Interviewer: The target is a DUF1868 domain-containing protein from Pseudomonadota: MKGTLLTLAGMATSMSRAADHLPNDTGRKFAADGRVLPFRGNTIICHLPQQEKDSDAFDALLDIYRALPAEPWARNVTALPPSSYHMTVFGGANDKARRYPLWPAGLPLDMPIEECDRILADRLRQFRLGEDASPYRMRVDPAEPSAKEKPLTLRLLSADEDTETRLRRLRDRLSQVTGIHEPDHERYGFHITLGYQFAPLTDDEDAAWRRSLAAWKTTIAQRVPVITLGNPEYCLMNDMFAFRRQFYLT

The starting design is an 88-residue minibinder: SEERKQELMKKLAELLSKFQAKHPDSLNKIDFDEIDYDNPTDEELYELIAFYLANKKKFSKEDAKEAERLIDLIDEESDESVFDYFRI

Here is the predicted structure of the unmutated complex.
């Protein structure tokens, strides 16, 4: 009897700890079974070019997408549709973060998201990129991922000082025009998201994805030393699968 | 550790509570008595961070430095970056 009770208490404690360590986006962007959840909002992004002379980065990322089902950790992540691949320049407003300064300054926190979308669109149609326009020359960050990073996030660095200066200045100007100021705004890490982890990984699975990412980054850096991106797009989203371009910033 | 993270959250909340009491026009007002500091949620942590960020310009230089120090320490004790919660 005592051993049975201790076993049940241990199982309950273990299950509680597992539930307490779910990835942050589980229950927000993806369900615990990997289904995409509603995530309504707007954003300012550069889609990866999928055709023409600048599609070599997209083609290289498709090789990761093709390889993903064979990975031992694949059952714990949802791969994004390749059509969604982009680099975020500046995050917009969304239904999960109706708090200042993540919500536009001066807009009521209970405003319908569709009205917020229209107000931001009106401001951004009048906004001019000026000296901060594309091209943005990016490169894969060769650094090993930190202990806190998740699989399928491909970190980017600006390939030159001019791109870095223009992107950081652009982000400041977008913060002013939208009234949004994200935490860590000045240190924002550019990246491309290829998928989301929705369930915990074992230590072996964690080691496996880190090895695979290192190999993939080496291949991408050799094939595509510079990833060239165009002007940012104002996009609306209903979930993480598709970012619906309304217009390019010009 | 989780225990250390909870201690840091209590200190942050004390700093923000004192600020809120002095500034009735604060944005994102928090009911600090509703937070369960022995088992805080990620949402409650992010609410504290958002409060600081929304009111940052009204904090004294000393209090802003302390709030940011506490947030950085909480981030160090967290399994995932606390700043990633707000992205996208």
């Amino acid at each position: 009897m005592k051993g049975t009770l201790l076993t049940l208490a241990g199982m309950a404690t273990s299950m509680s700890r597992a539930a307490d360590h779910l990835p942050n986006d589980t229950g927000r962007k993806f369900a615990a079974d990997g289904r995409v959840l509603p995530f309504r909002g707007n954003t300012i992004i550069c889609h990866l070019p999928q055709q023409e002379k600048d599609s070599d980065a997209f083609d290289a990322l498709l090789d990761i997408y093709r390889a993903l089902p064979a990975e031992p950790w694949a059952r714990n992540v949802t791969a994004l549709p390749p059509s969604s691949y982009h680099m975020t320049v500046f995050g917009g407003a969304n239904d999960k973060a109706r708090r200042y300064p993540l919500w536009p300054a001066g807009l009521p926190l209970d405003m319908p998201i569709e009205e917020c979308d229209r107000i931001l669109a009106d401001r951004l149609r009048q906004f001019r990129l000026g000296e901060d326009a594309s091209p943005y020359r990016m490169r894969v960050d060769p650094a090993e991922p930190s202990a806190k990073e998740k699989p399928l996030t491909l970190r980017l660095l600006s390939a030159d000082e001019d791109t870095e200066t223009r992107l950081r200045r652009l982000r400041d100007r977008l913060s002013q025009v939208t009234g949004i100021h994200e935490p860590d705004h000045e240190r924002y890490g550019f990246h491309i998201t290829l998928g989301y982890q929705f369930a915990p990984l074992t230590d072996d699975e964690d080691a496996a994805w880190r090895r695979s990412l290192a190999a993939w980054k080496t291949t991408i850096a050799q094939r595509v030393p510079v990833i060239t991106l165009g002007n940012p797009e104002y996009c609306l989203m209903n979930d993480m699968f598709a970012f619906r371009r309304q217009f390019y910033l010009t | 550790s989780e225990e250390r993270k909870q201690e840091l959250m209590k200190k942050l909340a004390e700093l923000l509570s004192k600020f809120q009491a002095k500034h009735p026009d604060s944005l994102n007002k928090i009911d600090f008595d509703e937070i369960d500091y022995d088992n805080p949620t990620d949402e409650e942590l992010y609410e504290l961070i958002a409060f600081y960020l929304a009111n940052k310009k009204k904090f004294s230089k000393e209090d802003a430095k302390e709030a940011e120090r506490l947030i950085d320490l909480i981030d160090e004790e967290s399994d995932e970056s606390v700043f990633d919660y707000f992205r996208i």

Where do they meet?

Designer: The binder's second helix lies against the target's Arg99, Tyr100 and Pro183, and its tail runs past the target's Arg28 and Lys29 to Phe39 and Met237. All structures and binding outcomes here are computed, not measured.

Interviewer: Call the best design so far the reference, and build each mutant on it. Does Asp75Arg+Ser78Ala gain or lose affinity?

Designer: It loses a great deal of predicted affinity. Asp75, in the third helix, gives up its salt bridge to the target's Lys148. Arginine pairs with the target's Asp184 but sits near its like-charged Arg187. Ala78 gains a backbone hydrogen bond to Lys148, and the pose shifts.

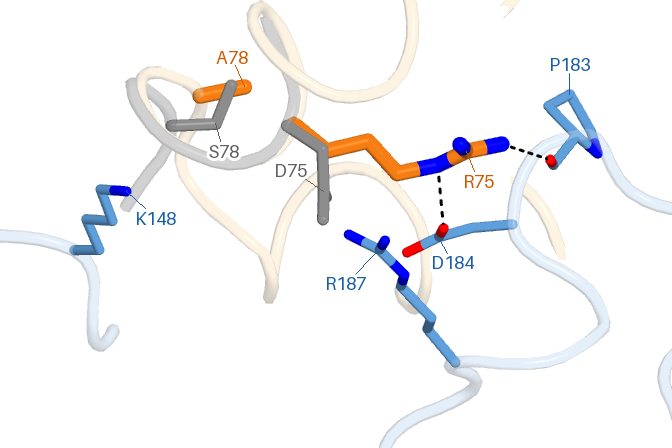
Asp75Arg+Ser78Ala near target Lys148, Asp184 and Arg187, with the old binder laid onto the new pose, old side chains gray, new ones orange and target residues blue. Here and below, any dashes link polar atoms that lie close in one sampled model; the description keeps to bonds found in a majority of the models.

Interviewer: True or false: Glu47Thr+Tyr85His changes binding very little.

Designer: False; predicted binding deteriorates. In the second helix, the shorter Thr47 hardly reaches the target's Arg99. In the tail, His85 still rests on the target's Arg28 but loses the backbone hydrogen bond. Either could be responsible.

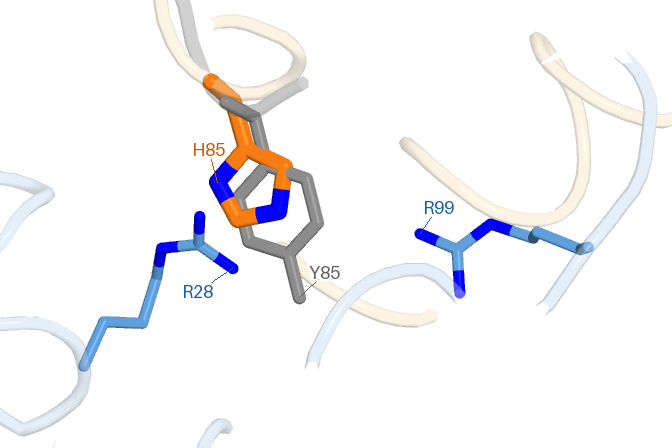
Tyr85His, with target Arg28 and Arg99.

Interviewer: In what direction, if any, would Asp84Ser+Arg87Phe move binding?

Designer: It stays about put in the prediction, though the pose shifts. Position 84 contributes little either way. Phe87 keeps arginine's backbone hydrogen bond to the target's Lys29 and its packing against Tyr188, suggesting a ring can serve here.

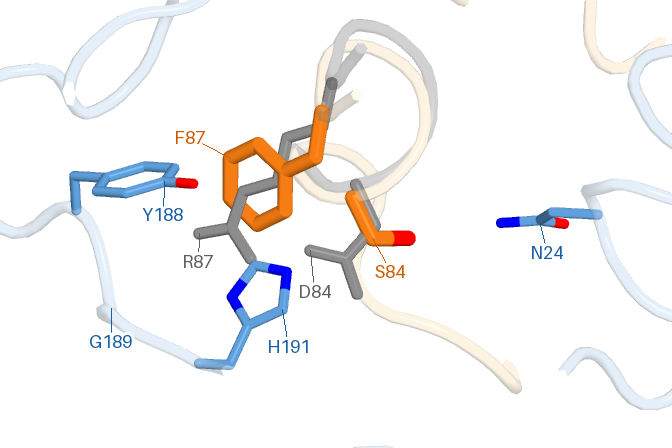
Asp84Ser+Arg87Phe, with target Asn24, Tyr188 and His191.

Interviewer: Does Glu76Arg+Tyr85Leu gain or lose affinity?

Designer: It gains predicted affinity and becomes the reference. The contacts don't explain why: position 76 only grazes the target's Lys148 before and after, and Leu85 trades tyrosine's hold on Arg28 for faint contact with the target's Asn24 and Leu102.

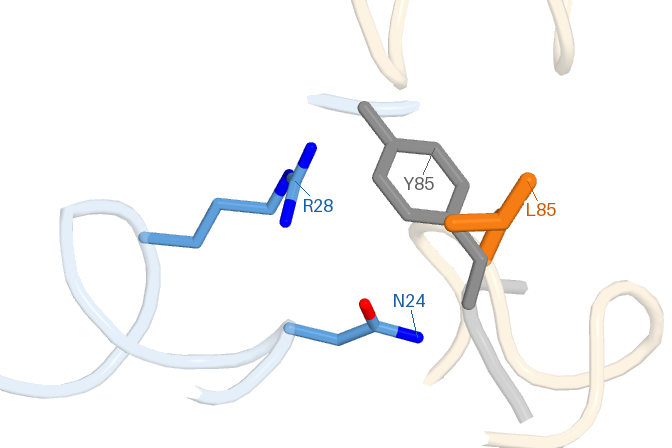
Tyr85Leu, with target Asn24 and Arg28.

Interviewer: True or false: Arg87Gln+Ile88Ala makes little difference.

Designer: False; modelled binding deteriorates sharply. In this reference, Arg87 forms salt bridges with the target's Glu182 and Asp184 and leans on Tyr188; glutamine makes only backbone hydrogen bonds. Ile88 nestles among target residues including Phe39, Thr43 and Met237, while alanine packs against Phe39 alone. Both losses plausibly matter.

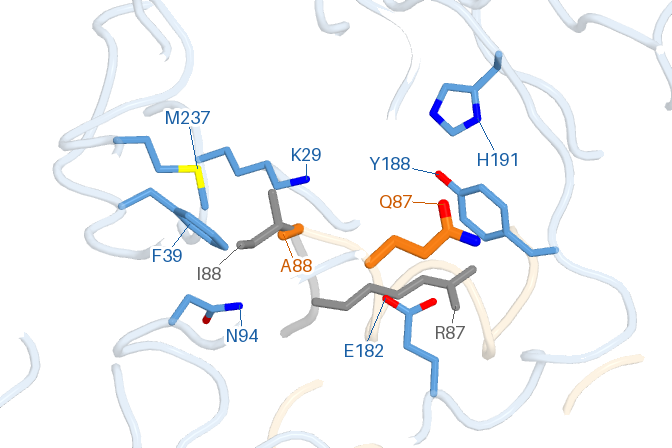
Arg87Gln+Ile88Ala, with target Phe39, Glu182, Tyr188 and Met237.

Interviewer: Which way, if any, would Ala50Ser+Arg87Met move binding?

Designer: Steeply downward, by prediction. Met87 keeps the target's Lys29 and Tyr188 but loses both salt bridges, and Ile88 slips off the target's Thr43. Ser50 settles against the target's Arg99, which alanine only brushed. Since uncharged phenylalanine was tolerated at 87, lost charge may not be the whole explanation.

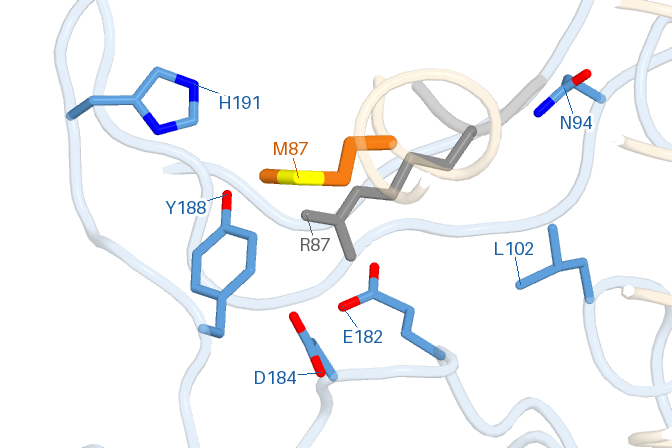
Arg87Met, with target Glu182, Asp184 and Tyr188.

Interviewer: Does Glu47Trp+Ser81Asp gain or lose affinity?

Designer: It gains in the model, so both mutations carry forward. Trp47 replaces a salt bridge to the target's Arg99 with packing against Arg99 and Leu102, surfaces that should suit a broad ring. Asp81, in the tail, makes scant contact. The pose shifts, letting the binder's Asp42 hydrogen-bond to the target's Asn24, and its Glu43 pair with the target's Arg28.

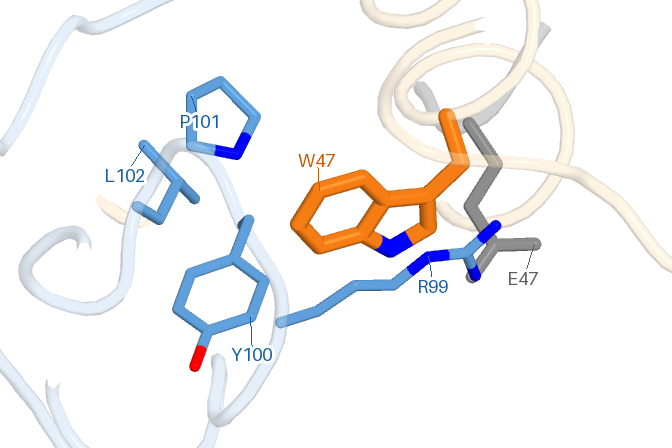
Glu47Trp near target Arg99 and Leu102, with the old binder laid onto the new pose.

Interviewer: True or false: Leu53Glu+Arg87Trp leaves binding much as it is.

Designer: False; predicted binding improves, and this becomes the reference. Position 53, in the second helix, packs against the target's Pro183 either way. Trp87 forfeits the salt bridge to the target's Asp184, but removes a positive charge near Arg155 and contacts His191 as well as Tyr188. That fit is the likelier cause, though it isn't isolated.

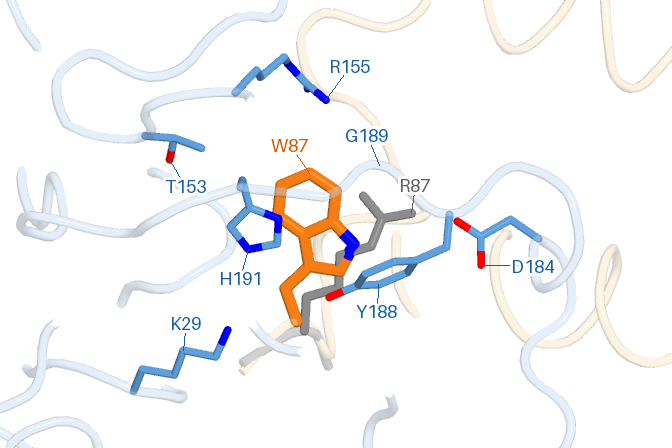
Arg87Trp, with target Arg155, Asp184, Tyr188 and His191.

Interviewer: In what direction, if any, would Trp47Glu+Leu85Tyr move binding?

Designer: Downward, the model says. Glu47 regains its salt bridge to the target's Arg99 but loses Ala97 and Leu102. Leu85 now contacts the target's Asn24 and Arg28; tyrosine keeps only Arg28. The pose shifts, and the binder's Asp42 and Glu43 lose their partners.

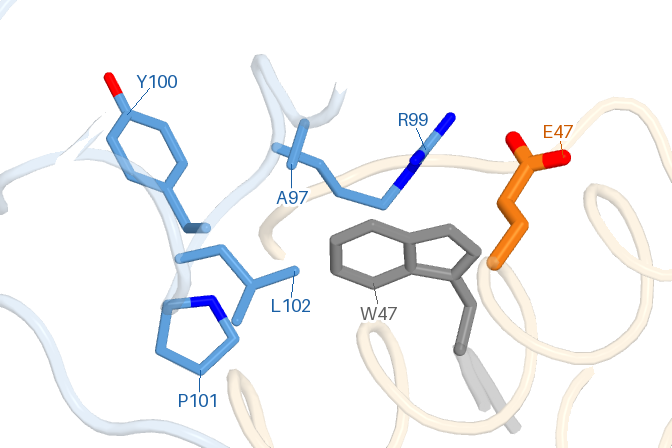
Trp47Glu, with target Ala97, Arg99 and Leu102.

Interviewer: Does Glu43Asp+Leu85Tyr gain or lose affinity?

Designer: It loses heavily in the prediction. Asp43 keeps the charge but, one carbon shorter, scarcely reaches the target's Arg28. Tyr85 again lacks leucine's contact with the target's Asn24, and the pose shifts. Reach may matter at 43, but tyrosine could share the blame.

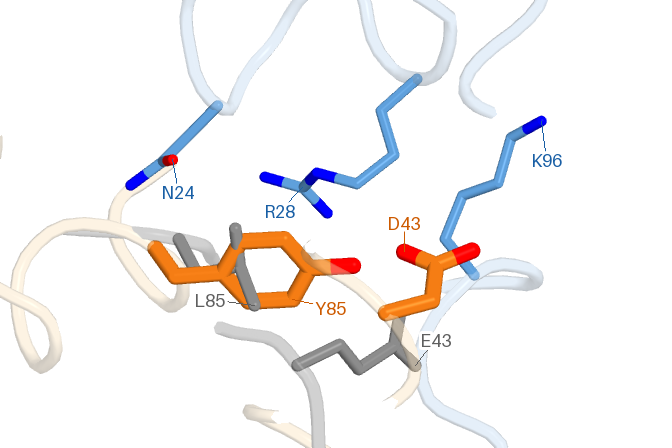
Glu43Asp+Leu85Tyr, with target Asn24, Arg28 and Lys96.

Interviewer: True or false: Tyr46Ala+Asp81Asn changes binding very little.

Designer: False; computed binding weakens. Tyr46, in the second helix, spans the target's Leu102 and Pro183, and alanine reaches neither. Position 81 remains peripheral, so the missing ring is the likelier cause.

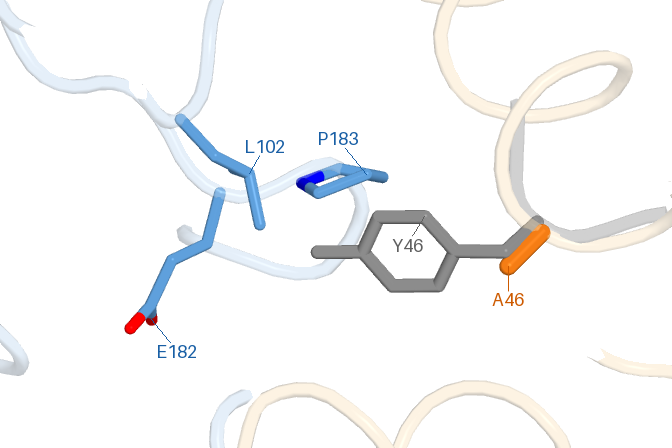
Tyr46Ala, with target Leu102, Glu182 and Pro183.

Interviewer: Which way, if any, would Asp75Tyr+Ile88Val move binding?

Designer: Neither way; predicted binding holds about level, so the reference stays. Tyr75 replaces the salt bridge to the target's Lys148 with packing and keeps the backbone hydrogen bond. Val88, also branched and hydrophobic, retains the target's Phe39, Thr43 and Met237, exchanging Phe243 for Met240.

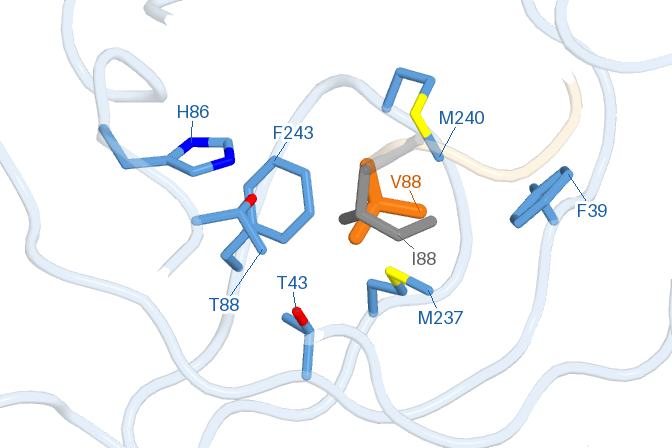
Ile88Val, with target Phe39, Thr43, Met237, Met240 and Phe243.

Interviewer: Does Asp36Gln+Glu43Lys gain or lose affinity?

Designer: It suffers a large predicted loss. Loop position 36 has no lasting target contact before or after. Lys43 loses the salt bridge to the target's Arg28, and the pose shifts. Together with the aspartate mutant, this suggests that 43 needs both negative charge and reach.

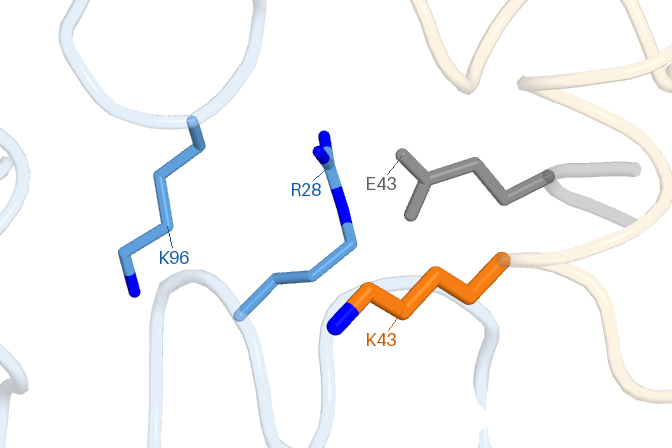
Glu43Lys, with target Arg28 and Lys96.

Interviewer: True or false: Trp47Glu+Trp87Arg makes little difference.

Designer: False; predicted binding falls steeply. Salt bridges to the target's Arg99 and Asp184 return, but packing against its Ala97, Leu102 and His191 goes, and the pose shifts. The charge pairs apparently cannot replace the two rings.

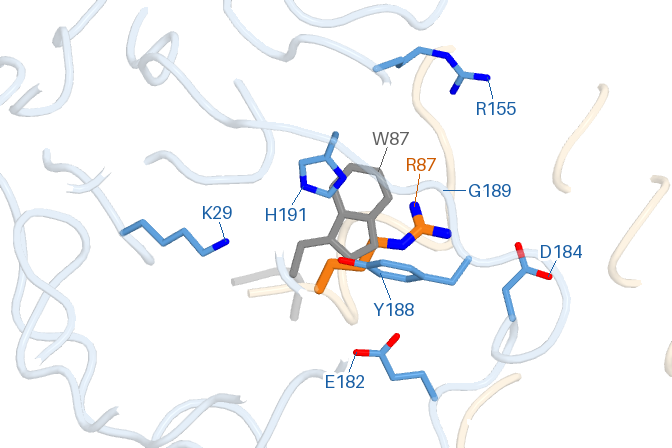
Trp87Arg, with target Arg155, Asp184, Tyr188 and His191.

Interviewer: In what direction, if any, would Asp42Glu+Asp84Thr move binding?

Designer: It stays roughly put in the model, and the reference is kept. Glu42 still touches the target's Asn24, without the hydrogen bond. Thr84 turns a salt bridge with the target's Lys150 into a hydrogen bond. Both positions seem forgiving.

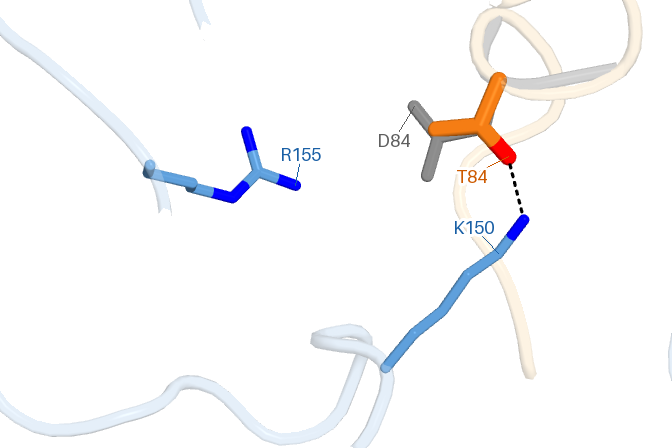
Asp84Thr, with target Lys150 and Arg155.

Interviewer: Which design is best overall?

Designer: The one carrying Glu47Trp+Leu53Glu+Glu76Arg+Ser81Asp+Tyr85Leu+Arg87Trp. It is predicted to bind far better than the starting design, with a confidently modelled interface: SEERKQELMKKLAELLSKFQAKHPDSLNKIDFDEIDYDNPTDEELYWLIAFYEANKKKFSKEDAKEAERLIDLIDRESDEDVFDLFWI

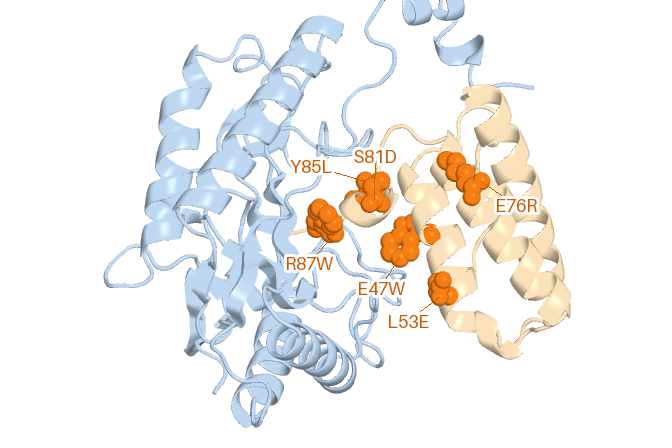
The final complex, with the target pale blue, the binder pale orange and side chains that differ from the start as orange spheres.

Interviewer: What does this target want from a binder?

Designer: Mutations came in pairs, so individual roles are inferred. Along the second helix, the predictions favor Tyr46 and Trp47 covering the target's Ala97, Arg99, Leu102 and Pro183, with Glu43 reaching its Arg28. In the tail, they favor leucine at 85 beside the target's Asn24 and Arg28, tryptophan at 87 against its Tyr188 and His191, and isoleucine or valine at 88 against its Phe39 and Met237. Position 75 does well with aspartate or tyrosine holding the target's Lys148.

The predictions argue against shortening or reversing the charge of Glu43, shrinking 46 or 88 to alanine, putting arginine at 75, and trading the tryptophans for salt bridges.